# Shaping a nanobody against a Cellulomonadaceae toxin

The starting design is a nanobody that sits against a helix and neighbouring strands of a Cellulomonadaceae toxin, possibly just one domain of it. All structures and binding outcomes here are computational estimates, and none has been measured.

Target: MNIRWTGGADKHGVSREDAVNAMLRHQFRISPFGSSRVPGRAAPDLFIGPGLDGRLLEVMAEVADGRLVVFHVMDARPKILEAARRAQ

Starting nanobody: EVQLVESGGGLVQPGGSLRLSCAASGSTFSPLLMAWYRQAPGKGRELVAGIATNENAFYADSVKGRFTISRDNAKNTLYLQMNSLRPEDTAVYYCAFLGSPKEGNPDYTYWGQGTLVTVSS

A model of the two together, with the target as the first chain:
Amino acid sequence: MNIRWTGGADKHGVSREDAVNAMLRHQFRISPFGSSRVPGRAAPDLFIGPGLDGRLLEVMAEVADGRLVVFHVMDARPKILEAARRAQ
Amino acid sequence: EVQLVESGGGLVQPGGSLRLSCAASGSTFSPLLMAWYRQAPGKGRELVAGIATNENAFYADSVKGRFTISRDNAKNTLYLQMNSLRPEDTAVYYCAFLGSPKEGNPDYTYWGQGTLVTVSS
Repeated sequence: MNIRWTGGADKHGVSREDAVNAMLRHQFRISPFGSSRVPGRAAPDLFIGPGLDGRLLEVMAEVADGRLVVFHVMDARPKILEAARRAQ
Repeated sequence: EVQLVESGGGLVQPGGSLRLSCAASGSTFSPLLMAWYRQAPGKGRELVAGIATNENAFYADSVKGRFTISRDNAKNTLYLQMNSLRPEDTAVYYCAFLGSPKEGNPDYTYWGQGTLVTVSS
């Protein structure tokens, strides 16, 4: 059991290593963020942090049963960054 | 409080091997993701290898085939077996554990103090 990468997690040209770095070195972690993707499950976590080259990424992952399911990775959008700052 | 303590660093000749350990002390928790980072003099801290809650590991291209990451969940201990060491592997090595936001656990990443690895003739 490990990190799962589903949905459009890799469609924005961001590597999985970039996303791992962004999660481990996050500047913001919002738990929970938004609404659950699946009824009966907790809402996901949002991570805002740097990729390997330092650019700021947004990563969304579901944390369930000791698993990390990454379903969204891209360059951080201004609206999402502002939402993370306000949730602090 | 969780504290991470790295050990196993030292001076080794090129082609040699070292095994790093990173143990959690204080209290026990179930990290979602664990990794080794390294920082060479004058450079930024870079991801070396990572491992999730089970058997899935990933490696930077520069260490693939030479380094092996592993974990012991019962002891909350992370390992890095480093073989065929090169001078460019010289760095301070840090472990990092991503915490769960579940009850009783902080939601930030825990970092160790680092252990120095020097690969030199």

Numbering is sequential along each chain. The binder's Leu33 (CDR1) rests on target Ile3, Val20 and Leu24, its Phe58 (CDR2) on Val20, and its Leu98 (CDR3) on Met23 and Phe47. Binder framework residues Tyr37, Arg45 and Trp111 meet target Arg25, while CDR3 hydrogen-bonds to target Arg29.

Each trial alters the binder and is compared with the template, the best design so far.

## The hydrophobic centre and CDR2

Trial 1. Does predicted binding survive L33N+E55F+L98M intact?

Result: No, it weakens sharply, and no reliable pose emerges. Polar asparagine plausibly suits the greasy patch under binder Leu33 poorly. But methionine also reshapes the contact at 98, so blame cannot be assigned. Binder Glu55, in CDR2, has no lasting contact to lose.

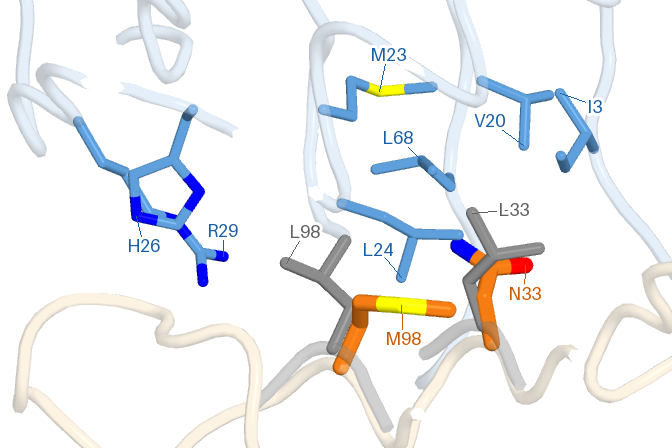
L33N and L98M overlaid on the template's pose near target Val20, Met23 and Leu24, with old side chains gray, new ones orange and target residues blue. Each close-up shows one of several predicted models, with close polar atoms joined by dashes; a bond that most other predictions lack is treated as absent in the text.

Trial 2. Does the A52K+F58Y+P101G variant lose predicted affinity?

Result: Yes, heavily, leaving its placement uncertain. Lysine may crowd target Asn2, where a small alanine sits in the template. Tyrosine adds a hydroxyl near target Val20, and glycine removes the proline resting on target Arg29 and Ser31. Any could contribute.

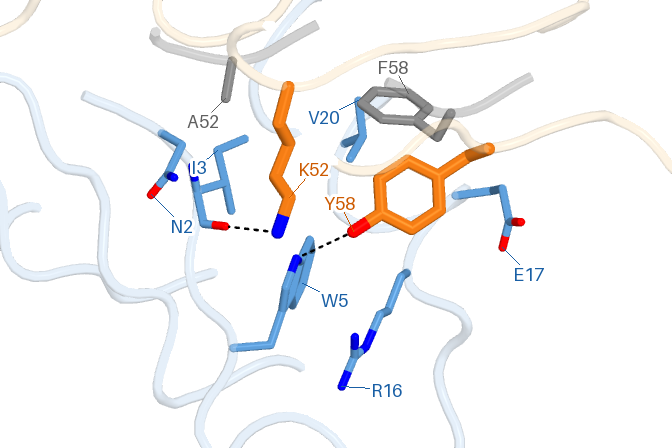
A52K and F58Y near target Asn2, Trp5 and Val20.

Trial 3. Would you expect L33N+L98Y+G99D to damage binding?

Result: It does; predicted binding suffers badly, with no dependable pose. Both central leucines go, and aspartate may constrain the glycine backbone that bonds to target Arg29.

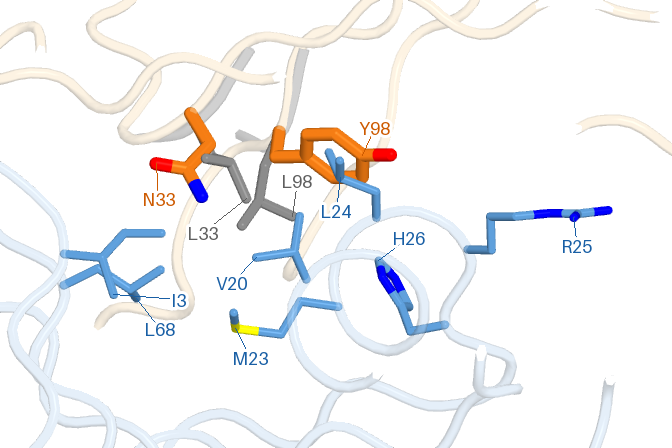
L98Y and L33N overlaid on the template's pose near target Met23 and Leu24.

Trial 4. Does T53L+E55F+L98H cost us any predicted binding?

Result: Yes, a great deal, and the model cannot place the binder confidently. Binder Thr53 only grazes target Met1 and Asn2, so suspicion falls on polar histidine facing target Met23 and Phe47, though this is unproven.

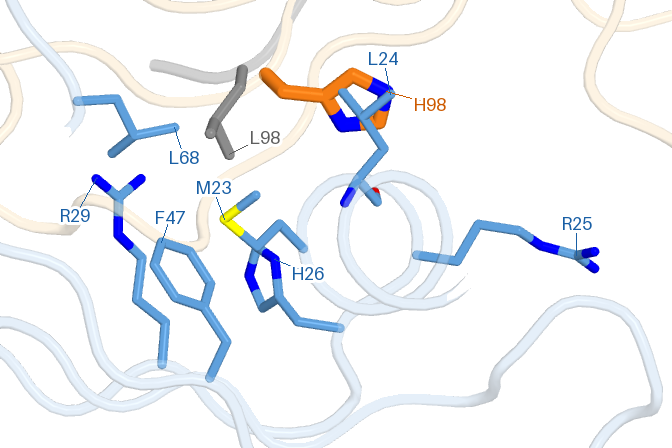
L98H overlaid on the template's pose near target Met23 and Phe47.

## CDR3 and its surroundings

Trial 5. Does predicted binding survive S100L intact?

Result: No, it weakens. Leucine, like serine, only brushes target Arg29 and Val63, so its bulk buys no packing. Binder Leu98 slips off target Met23, but the contacts offer no firm explanation.

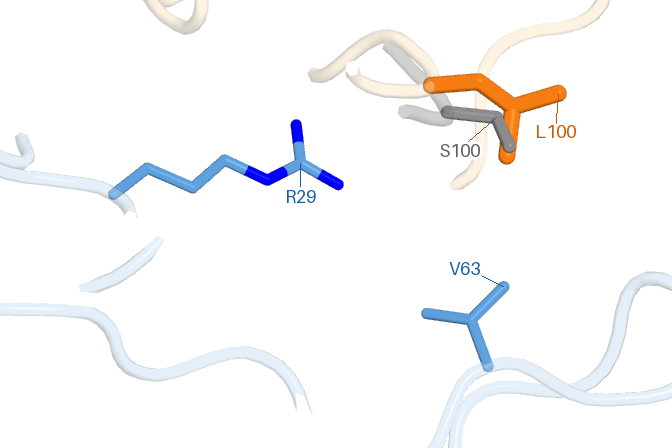
S100L beside target Arg29 and Val63.

Trial 6. Does the E55L variant lose predicted affinity?

Result: No, it is about the same. Neither side chain holds the target, which may explain the tolerance. Binder Leu98 leaves target Met23 here too, so that loss need not be costly. The template stays.

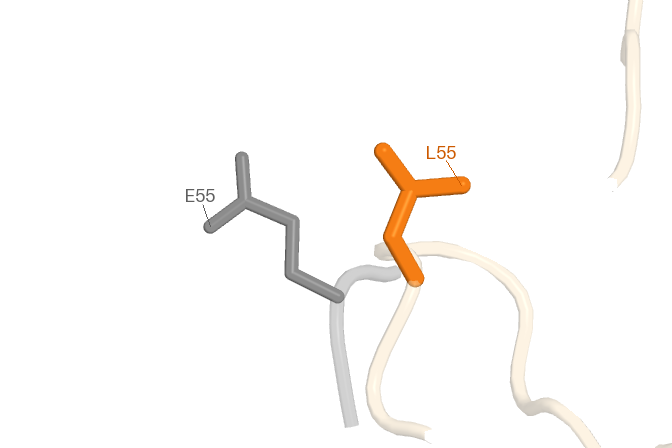
E55L, with no target residue near enough to draw.

Trial 7. Would you expect F58H+L98F+S100T to damage binding?

Result: It does; predicted binding drops steeply and the pose is unresolved. Histidine brings polarity to target Val20, while phenylalanine may fit poorly against target Met23 and Phe47. Their effects cannot be separated from threonine's.

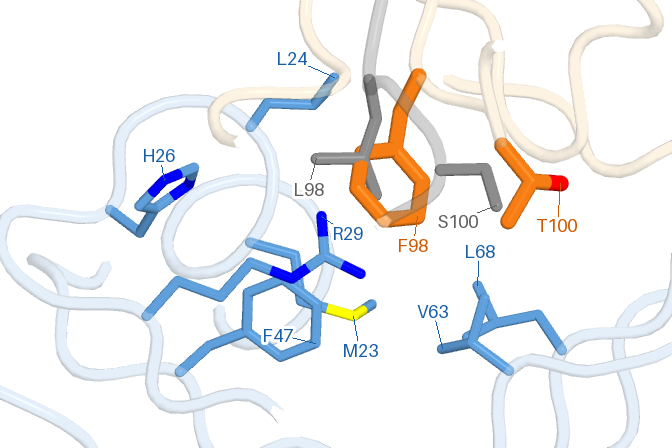
L98F and S100T near target Met23, Arg29 and Phe47.

Trial 8. Does T109K cost us any predicted binding?

Result: No real cost; it holds. Threonine packs on target Leu24 and hydrogen-bonds to its backbone, and lysine does the same with target His26. One backbone bond seems to substitute for another. The template keeps threonine.

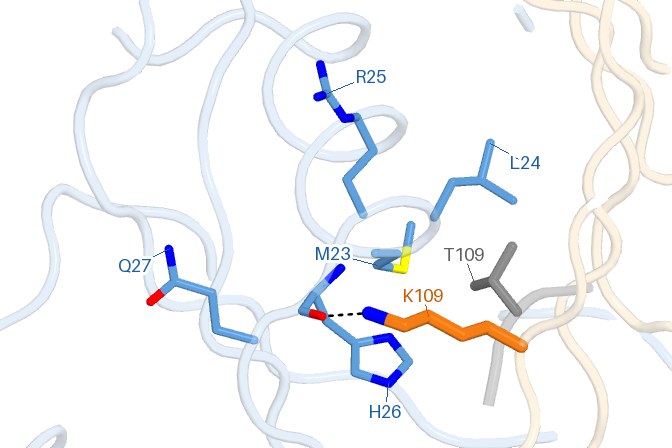
T109K beside target Leu24 and His26.

Trial 9. Does predicted binding survive L32F+T53R+S100R intact?

Result: No, it weakens. Binder Phe32 keeps leucine's contact with target Val63, and Arg53 reaches target Gly66, but Arg100 finds no steady partner. Added positive charge near target Arg29 could be unwelcome, although the contacts do not settle it.

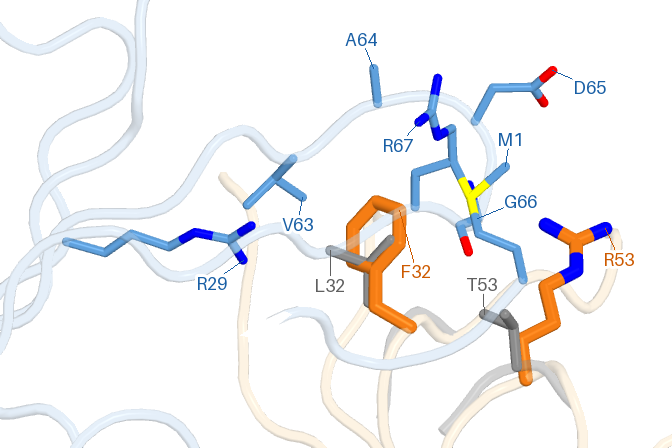
L32F and T53R near target Val63 and Gly66.

Trial 10. Does the A35W variant lose predicted affinity?

Result: Yes, severely, with no credible pose. Binder Ala35, at the end of CDR1, lies just within reach of target Leu24. Tryptophan probably overfills that space.

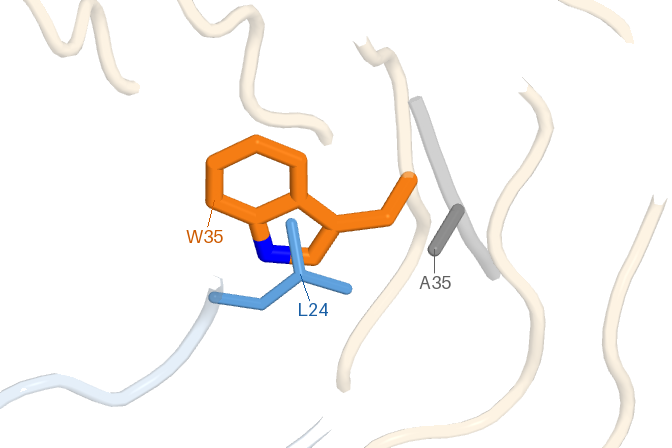
A35W beside target Leu24.

Trial 11. Would you expect L98T+Y108G+T109Y to damage binding?

Result: It does; predicted binding falls far, and no pose is trustworthy. Threonine offers less hydrophobic surface to target Met23 and Phe47, glycine removes a ring skimming target His26, and tyrosine replaces the threonine bonded to target Leu24. The losses may compound.

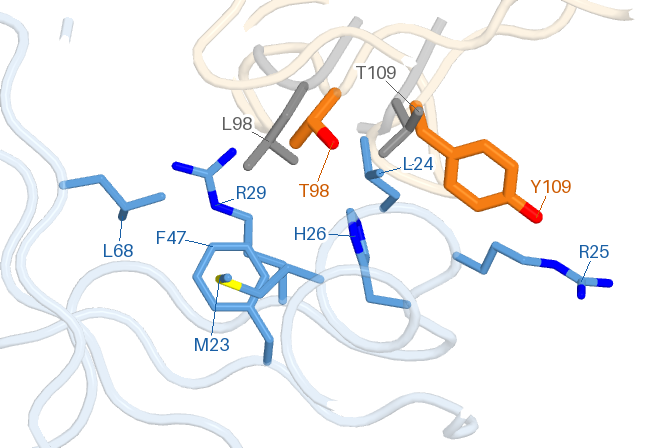
L98T and T109Y overlaid on the template's pose near target Met23, Leu24 and His26.

## CDR1 and CDR2

Trial 12. Does P31I+L32T+T53G cost us any predicted binding?

Result: No, it gains, and this becomes the template. Binder position 32 moves from target Val63 to Gly66, which Ile31 also grazes. Binder Leu33 adds target Leu68, and Glu103 bonds to the backbone of target Asp65 despite their like charges. Smaller residues at 32 and 53 may let the loops settle, but no replacement earns sole credit.

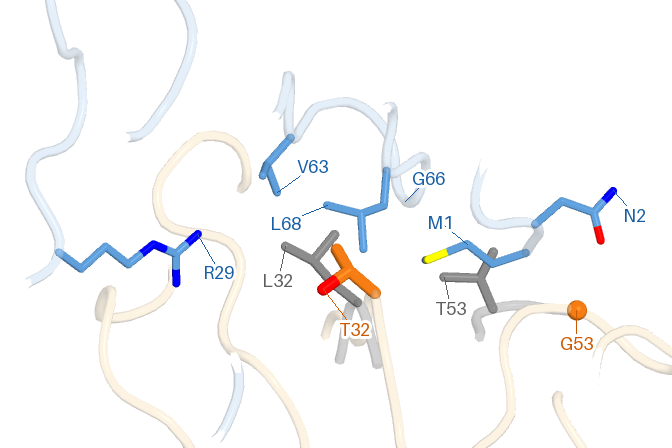
L32T and T53G near target Asn2, Val63 and Gly66.

Trial 13. Does predicted binding survive L33F+G53S+E103A intact?

Result: No, it weakens greatly, even though serine hydrogen-bonds to target Met1 and Asn2. Phenylalanine gains target Ile3 but gives up Met23 and Leu68, and alanine loses target Asp65. Binder Asp107 also loses its bond to target Arg29. The new bonds apparently cannot offset the disturbance.

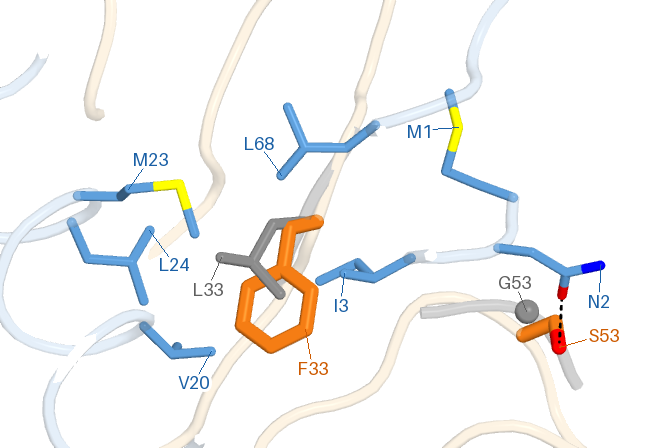
L33F and G53S near target Met1, Asn2, Val20 and Leu24.

Trial 14. Does the F58I variant lose predicted affinity?

Result: No, it gains affinity and becomes the template. Isoleucine keeps target Val20 and adds Glu17, which binder Leu47 now also touches. A compact, branched side chain seems to fit this helix better than a flat ring.

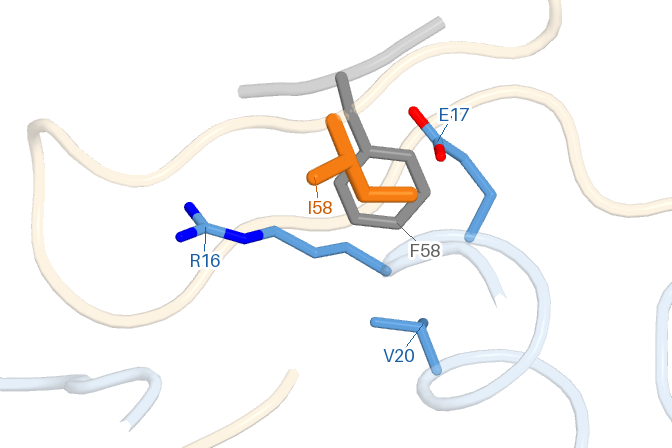
F58I beside target Arg16, Glu17 and Val20.

## The loops around the rim

Trial 15. Would you expect T109A to damage binding?

Result: It does; predicted binding suffers. Alanine only skims target Leu24 and His26 and has no side-chain hydrogen bond to offer. Since lysine is tolerated, this position appears to favor a donor that can reach and pack against the target.

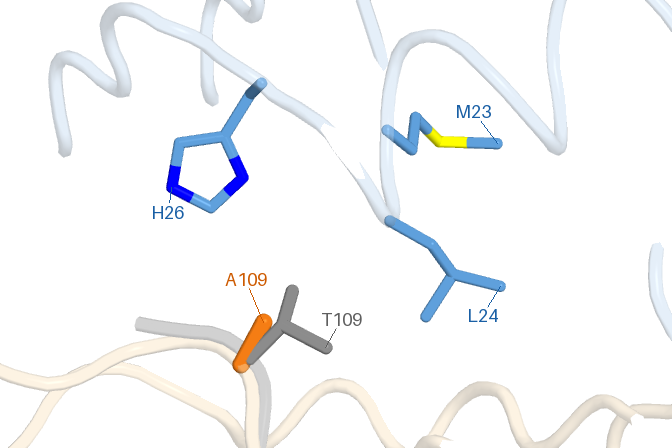
T109A beside target Leu24 and His26.

Trial 16. Does D107I cost us any predicted binding?

Result: Yes, binding is predicted to weaken. Isoleucine keeps the backbone bond to target Arg29, adds one to Asp45, and packs on Phe47, Leu68 and their neighbours. However, the pose shifts, and binder Leu47 leaves target Glu17 and Val20. Local gains may be paid for elsewhere.

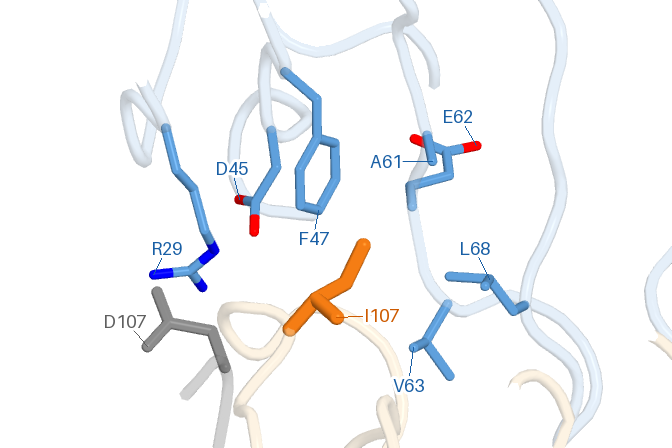
D107I near target Arg29, Asp45 and Phe47, with the old binder overlaid on the new pose.

Trial 17. Does predicted binding survive L33K+Y59E+L98D intact?

Result: No, it weakens drastically, without a convincing pose. Charges replace both central leucines, and burying them against target Leu24 and Phe47 is probably expensive. Glutamate at 59 may also repel target Glu17, which the tyrosine grazes.

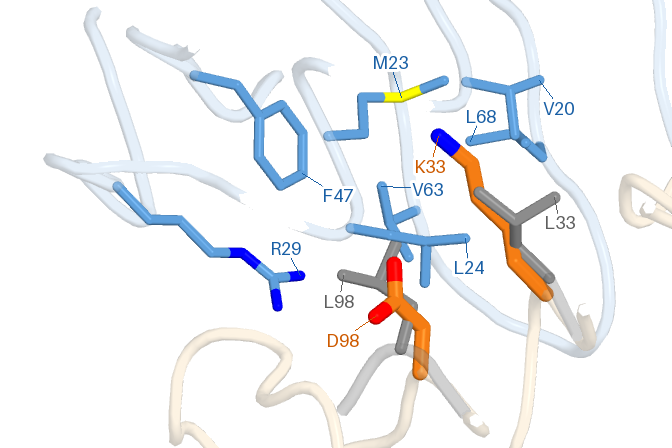
L33K and L98D overlaid on the template's pose near target Val20, Leu24 and Phe47.

Trial 18. Does the T32Y+N54D+D107I variant lose predicted affinity?

Result: No, it gains affinity and becomes the template. The pose shifts, and tyrosine trades target Gly66 for Asn2, Arg67 and Leu68. Binder Asp54, where asparagine only brushed target Asn2, bonds to the backbone of target Met1, and binder Ala52 bonds to target Trp5. Binder Ile107 holds target Arg29 and Phe47. Because D107I alone fares worse, the gain probably depends on one or both of its companions.

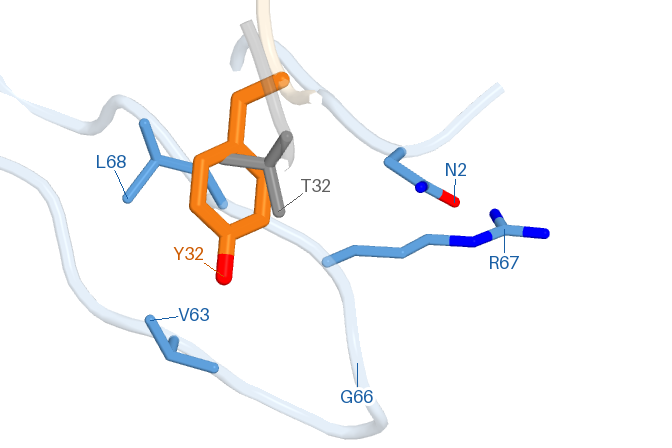
T32Y near target Asn2, Arg67 and Leu68.

## What the target favors

The design from trial 18 is the best overall, carrying P31I+L32Y+T53G+N54D+F58I+D107I relative to the start. It has a confidently modelled interface and far better predicted binding.

Final nanobody: EVQLVESGGGLVQPGGSLRLSCAASGSTFSIYLMAWYRQAPGKGRELVAGIAGDENAIYADSVKGRFTISRDNAKNTLYLQMNSLRPEDTAVYYCAFLGSPKEGNPIYTYWGQGTLVTVSS

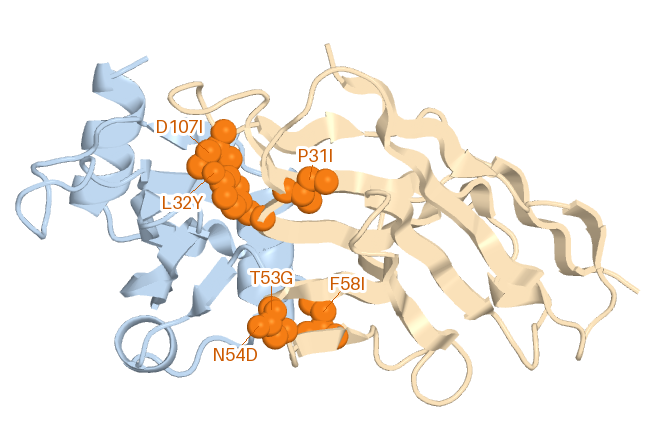
The final complex, with the target pale blue, the binder pale orange and side chains that differ from the start as orange spheres.

The predictions favor an aliphatic centre: binder Leu33 and Leu98 over target Ile3, Val20, Met23 and Leu24, with Ile58 against Arg16, Glu17 and Val20. Every variant replacing either leucine fares far worse, although always alongside other replacements.

Around that centre, they favor a hydrogen-bond donor at binder position 109 and a backbone bond from 107 to target Arg29. Binder Tyr32, Asp54 and Ile107 are supported as a set, covering the target's N-terminus, Leu68 and Phe47. Binder Tyr37, Arg45 and Trp111 hold the helix around target Asn21 and Arg25 in both the starting and final designs, but their replacement is untested.

The predictions argue against polar, charged or aromatic replacements for the central leucines, tryptophan at 35, leucine at 100, alanine at 109, and extra contacts that come at the expense of the fit elsewhere.